Minibinder variants against the penicillinase repressor from Oscillospiraceae

Target sequence: MNTEHPRYFRLTKSENEIMELMWKEGHPLSRSEIIELTPERTWKPSSIHILLNSMLEKNAIEVAGFVQSTKNYARTFVPCVSSDAYAIMQIKSSPTFSQKSVPSLLTALVEEVTELDILGQLEDIIKTRKKEL

Starting binder sequence: HKSIKEITIEAFDDRFDILDTAMYIAGDDEEANRKLREADRLLDQAKKIMRALGLAEADEDDDQ

Predicted starting complex, target first:
């Protein structure tokens, strides 16, 4: 396996709920904001610190700054990877994934594309990669 | 009404908020922030020990 690929991680169900919120909101969030914005959460609010520490240790999120509350400051967090990058990470980390998987995966995605300039961008990506080999 | 075990967990969470404020005060002081991250890890470990001993409300484990 390539020694220079990014370190793969897998989010638990609760961690994934938090990441999906962060991707949706598109700005740094504090612990209290995460709790406030997830009323349908499946995890207990008292777990928030442990969940965020687990995600920090995995390098799934990072501290982005601070927000002022009434008497305190709270760290804010952002994802280290985009939703797309995380999805690809899960595909690549599967034990059945190989380079042989790539044509079928790409075919399925390309069939969803309706804009010719996006297809042109994909063509350029492939051409560039071939030159690098 | 909250149980004693729930109150204990909330007390830990309040202390994490104090550590966040200390990190804000420390700003770019790398040594201070290193020590504050160590304090955060120690507090988290104390919380885990309390749970393992049944002295604090256990969180449900995430799916693995």
């Amino acid at each position: 396996m390539n020694t220079e690929h990014p370190r793969y991680f897998r989010l638990t169900k609760s961690e994934n709920e938090i990441m999906e919120l962060m991707w949706k909101e598109g700005h740094p969030l504090s612990r209290s904001e995460i709790i406030e914005l997830t009323p349908e959460r499946t995890w207990k609010p008292s777990s928030i610190h442990i969940l965020l520490n687990s995600m920090l240790e995995k390098n799934a999120i990072e501290v982005a700054g601070f927000v002022q509350s009434t008497k305190n400051y709270a760290r804010t967090f952002v994802p280290c990877v985009s939703s797309d990058a995380y999805a690809i990470m899960q595909i690549k980390s599967s034990p059945t994934f190989s380079q042989k998987s790539v044509p079928s995966l790409l075919t399925a995605l390309v069939e969803e594309v309706t804009e010719l300039d996006i297809l042109g961008q994909l063509e350029d990506i492939i051409k560039t990669r071939k030159k690098e080999l | 009404h909250k149980s004693i075990k729930e109150i204990t967990i909330e007390a830990f969470d309040d202390r994490f908020d104090i550590l966040d404020t200390a990190m804000y005060i420390a700003g770019d002081d790398e040594e201070a922030n290193r020590k504050l991250r160590e304090a955060d890890r120690l507090l988290d470990q104390a919380k885990k020990i309390m749970r393992a001993l049944g002295l604090a409300e256990a969180d449900e484990d995430d799916d693995q």

All structures and binding outcomes here are computed predictions rather than measurements.

Problem: How does the starting binder fare with D17G/K47Q, in helices 1 and 2 respectively?

Solution: It comes out ahead in the prediction and becomes the current lead. Position 17 gives up a salt bridge with target R31, while position 47 goes from grazing target S46 to packing against I50. Binder D44 and R51 gain hydrogen bonds to target N53 and S47, respectively. Neither swap can be credited alone.

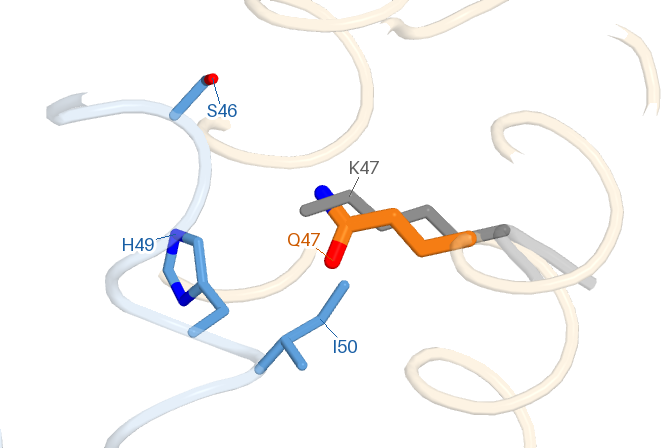
K47Q near target S46, H49 and I50, with the old side chain gray, the new one orange and target residues blue. Dashes in these pictures mark polar contacts in a single prediction; the discussion ignores those that don't recur across predictions.

Problem: What does T21M do in helix 1?

Solution: Predicted affinity hardly changes, so the current lead stays. Threonine hydrogen-bonds to target N72 and the Y73 backbone. Methionine rests against both, perhaps making up for the lost bonds.

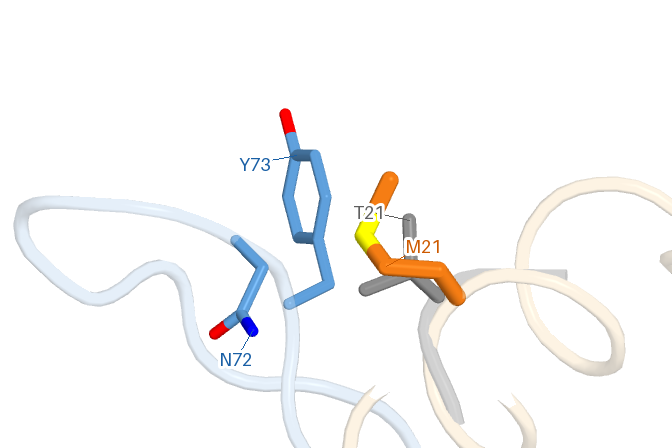
T21M beside target N72 and Y73.

Problem: What follows from I9P/D20P in helix 1?

Solution: The pair falls far behind in the prediction and is dropped. Binder I9 normally touches target S46, and D20 forms salt bridges with target R31 and R75. The variant cannot be placed reliably, possibly because prolines disrupt the helix's backbone hydrogen bonding.

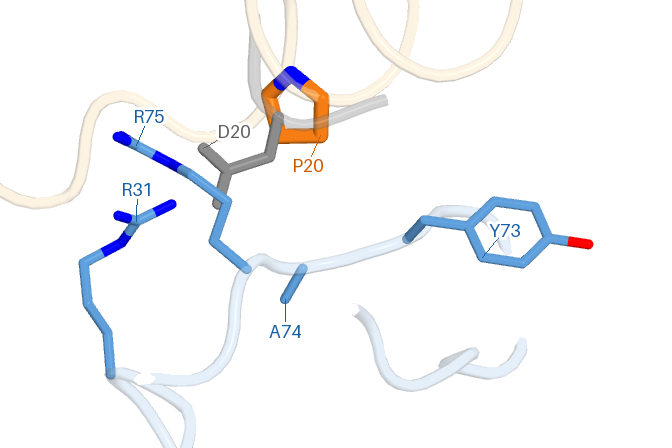
D20P overlaid on the earlier pose, near target R31, Y73, A74 and R75.

Problem: How does R51L in helix 2 compare with the current lead?

Solution: It underperforms in silico and is set aside. Leucine keeps arginine's contact with target I50 but loses its hydrogen bonds to target S47 and the S46 backbone. A wholly nonpolar side chain may sit poorly beside these serines.

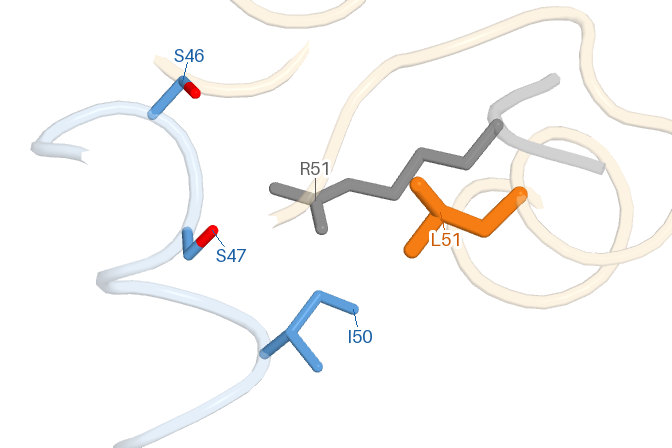
R51L beside target S46, S47 and I50.

Problem: What is the effect of M23E in helix 1?

Solution: Predicted affinity decreases, so methionine stays. It lies against target F66 and R75, whereas glutamate touches F66 and forms a salt bridge with R75. That bridge may not repay the cost of drawing a charge out of water and against an aromatic ring.

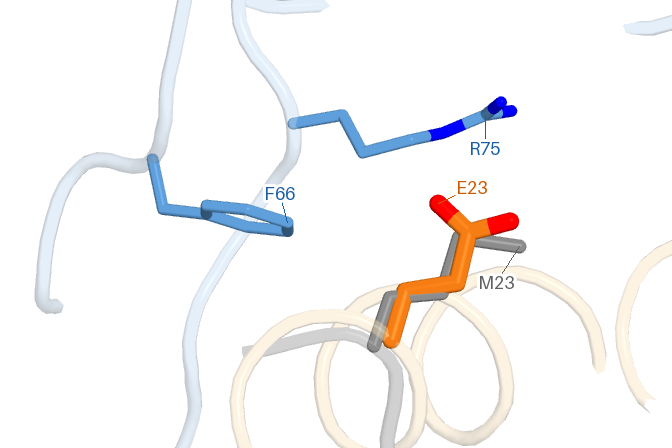
M23E beside target F66 and R75.

Problem: How does the binder respond to D20R in helix 1?

Solution: Predicted affinity decreases sharply, and the swap is discarded. Aspartate pairs with target R31 and R75, while the variant has no dependable modelled position. Repulsion between the new arginine and those two is a likely cause.

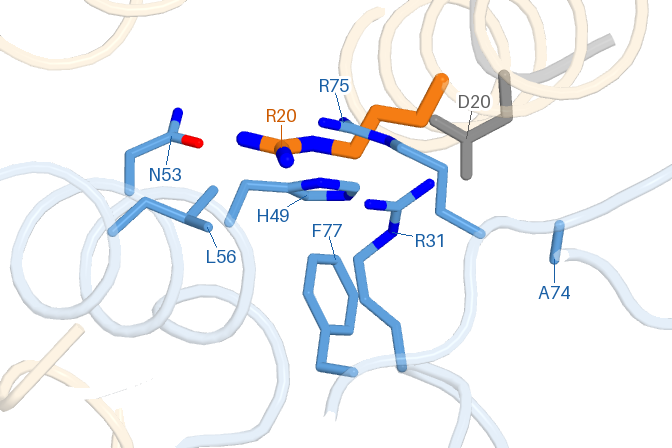
D20R overlaid on the earlier pose, among target residues including R31, H49 and R75.

Problem: Where does D13L/R51D, spanning both helices, rank?

Solution: It comes out behind in the prediction and is not kept. Position 13 trades a hydrogen bond to target H49 for packing against R31 and S32. Position 51 loses its bonds to target S46 and S47, and the binder shifts. Either swap could be responsible.

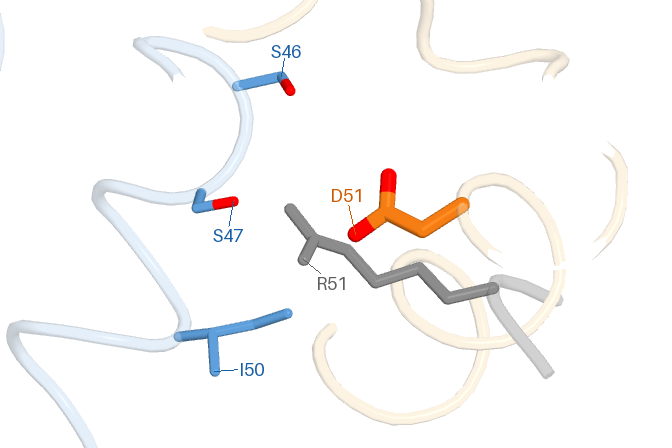
R51D near target S46, S47 and I50.

Problem: What happens with K48A in helix 2?

Solution: The variant is about level in silico, and lysine stays. Alanine loses lysine's contact with target I50 and finds no lasting replacement, suggesting that this contact contributes little.

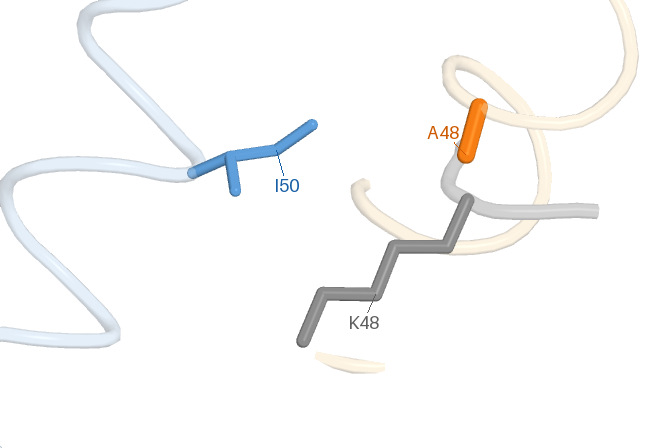
K48A near target I50.

Problem: What does D59W do in the binder's loop?

Solution: Predicted affinity is similar, leaving the current lead in place. Aspartate touches target W43 and hydrogen-bonds to the K44 backbone; tryptophan instead lies against target S47, I50 and L51. Binder D62 gains bonds to target T12 and S14. The two arrangements may be comparably favorable.

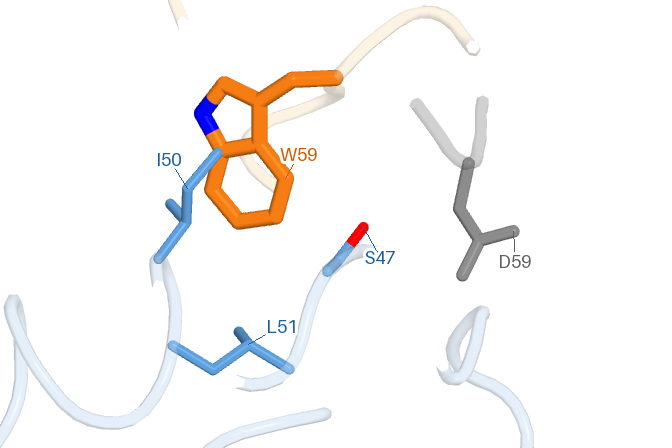
D59W near target S47, I50 and L51, with the old binder overlaid on the new pose.

Problem: How does D63I fare in the loop near the binder's C terminus?

Solution: It outperforms the current lead in silico and replaces it. Aspartate touches target T12 and hydrogen-bonds to the K13 backbone, while isoleucine has no persistent partner. The contacts do not explain the gain.

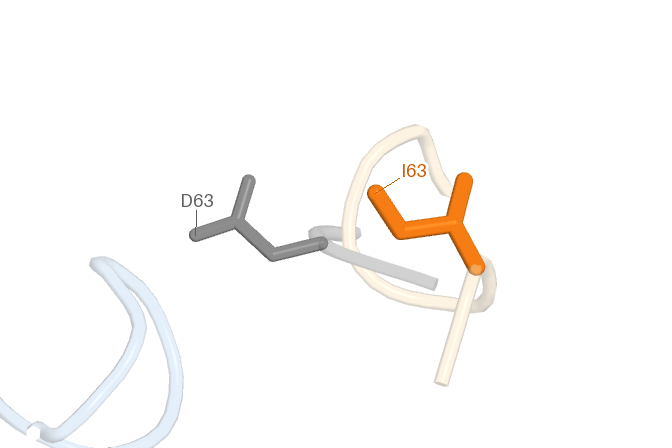
D63I with the old binder overlaid on the new pose and no target residue close enough to draw.

Problem: What comes of E57D in the binder's loop?

Solution: The prediction is essentially a tie, and glutamate stays. Both acids lie against target K44, so the shorter side chain appears to serve about as well.

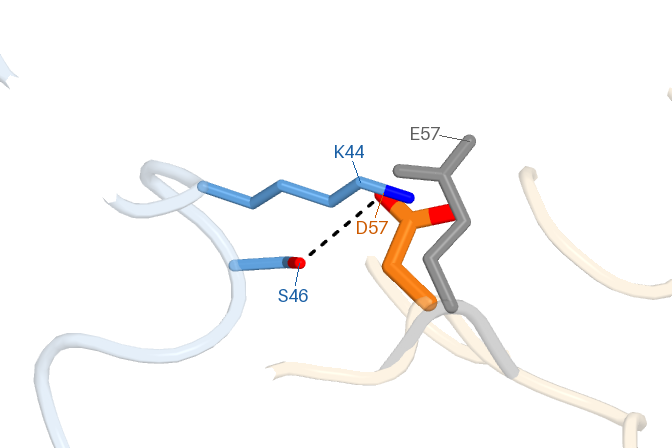
E57D near target K44 and S46.

Problem: What is the outcome of D20I in helix 1?

Solution: It underperforms heavily in silico and is dropped. Isoleucine packs against target F66, A74 and R75 but loses aspartate's salt bridge and backbone hydrogen bond with R75. Binder D40 also loses its bridge to that arginine. Packing seems a poor substitute for charge pairing here.

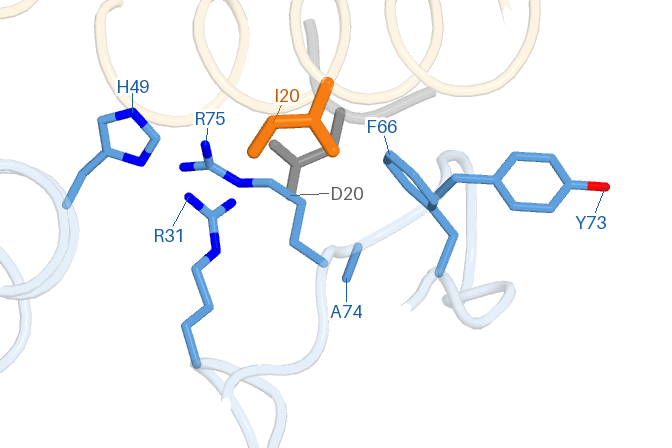
D20I among target residues including F66, A74 and R75.

Problem: What is the outcome of D44V in helix 2?

Solution: Predicted affinity increases greatly, making this the current lead. Valine loses aspartate's hydrogen bond to target N53 but still packs against I50 and N53. Binder R37 now bonds to target N53 and touches L56, and binder D13 bonds to target H49. A nonpolar side chain probably suits the target's hydrophobic I50 better than a charge does.

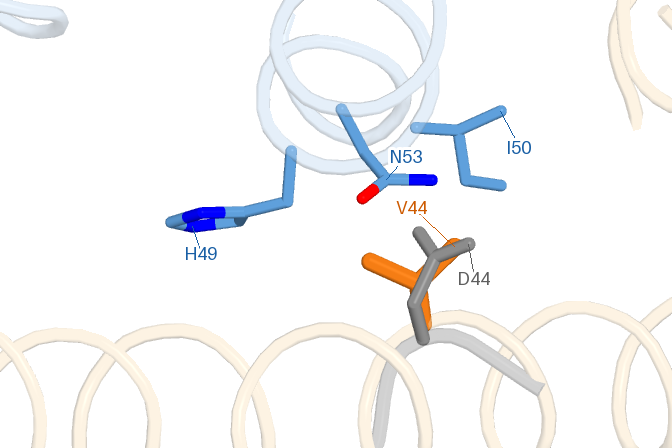
D44V beside target H49, I50 and N53.

Problem: How does I9K in helix 1 compare?

Solution: It runs about even in the prediction and is not adopted. Both side chains touch target S46, with lysine's hydrocarbon stem perhaps standing in for isoleucine.

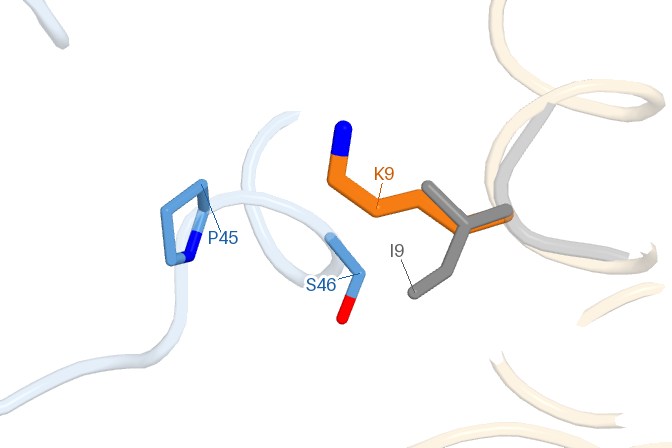
I9K near target P45 and S46.

Problem: What does a trial of D20Y/Y24M in helix 1 show?

Solution: The pair lands far behind in the prediction and is discarded. M24 preserves the packing against target F66 and Y73. Y20 hydrogen-bonds to target N53 and R75 but forfeits the salt bridges with R31 and R75. Earlier trials point to position 20, although these swaps are not separated.

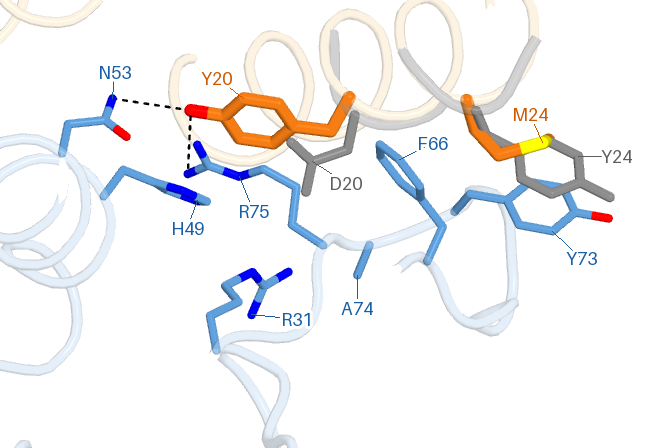
D20Y/Y24M among target residues including R31, N53, F66, Y73 and R75.

Problem: How does D13K/F16K in helix 1 fare?

Solution: Predicted affinity decreases steeply, and the current lead stands. Position 13 loses its salt bridge with target R31 and its hydrogen bond to H49, while position 16 still lies against that histidine. Added positive charge near target R31 may be the trouble, but neither swap is tested alone.

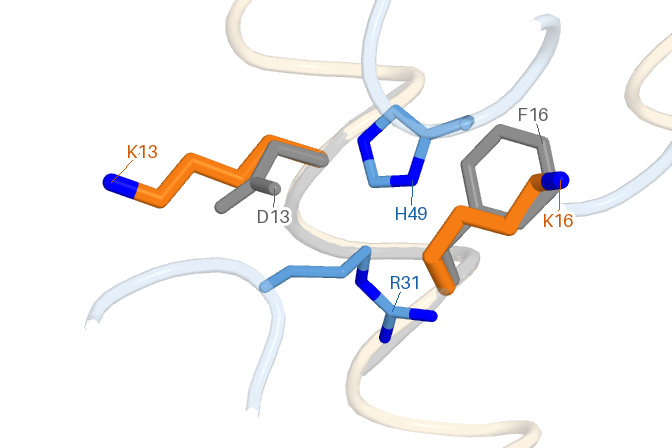
D13K/F16K near target R31 and H49.

Problem: What follows from G17H/A58Q, in helix 1 and the loop respectively?

Solution: Little changes in silico, and neither swap is kept. Like glycine, histidine only brushes target N72 and Y73. Position 58 bonds to target K44 through its own backbone both before and after, which may explain its tolerance.

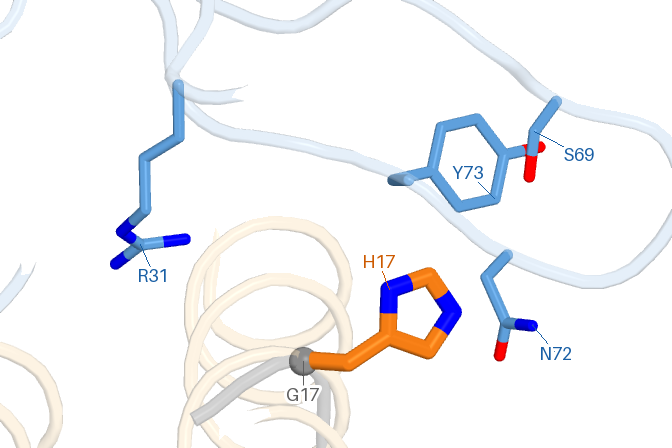
G17H near target R31, S69, N72 and Y73.

Problem: What is the effect of R51Q in helix 2?

Solution: Predicted affinity holds roughly steady, and arginine stays. Glutamine loses the hydrogen bonds to target S46 and S47 and only skims S46 and I50. Those bonds therefore seem dispensable, and glutamine's polarity may be why it fares better than leucine.

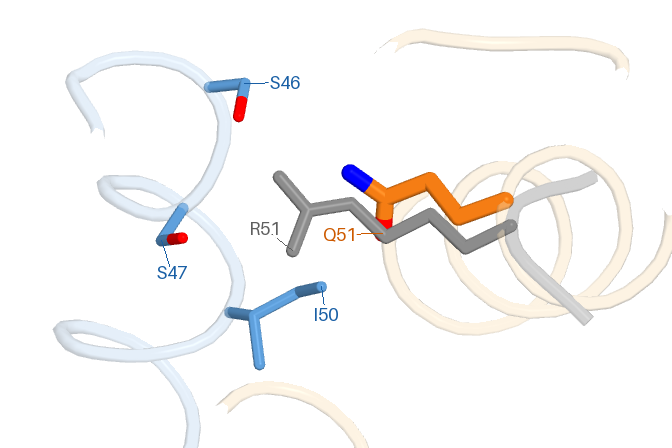
R51Q near target S46, S47 and I50.

The best design overall carries D17G/D44V/K47Q/D63I. It comes out far ahead of the start in the prediction, with a confidently modelled interface.

Final binder sequence: HKSIKEITIEAFDDRFGILDTAMYIAGDDEEANRKLREADRLLVQAQKIMRALGLAEADEDDIQ

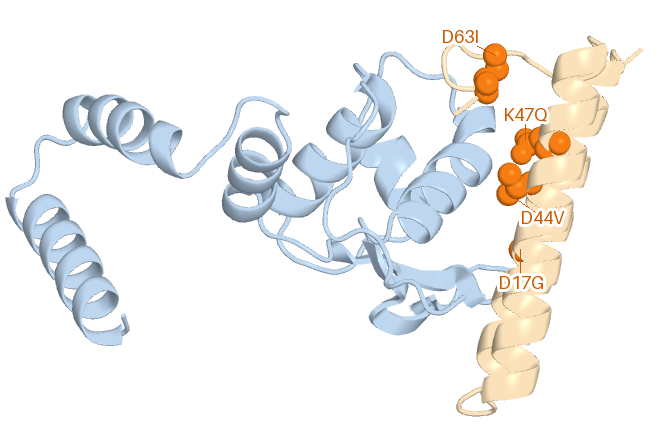
The final complex, with the target pale blue, the binder pale orange and side chains that differ from the start as orange spheres.

The predictions favor a binder that meets target R31 and R75 with acidic side chains, above all D20, accompanied by D13 and D40. Nearby, binder M23 and Y24 cover target F66, and binder F16 rests against target H49. On helix 2, the predictions favor a small nonpolar residue, V44, against target I50 and N53, and a polar one such as arginine or glutamine at position 51. Binder positions 21, 48 and 57 to 59 tolerate the swaps tried, while position 63 does better with isoleucine than aspartate for unclear reasons.

The predictions argue against replacing binder D20, or placing glutamate at position 23 or leucine at 51. On the weaker evidence of paired swaps, they also disfavor prolines in helix 1, lysines at 13 and 16, and leucine at 13 together with aspartate at 51.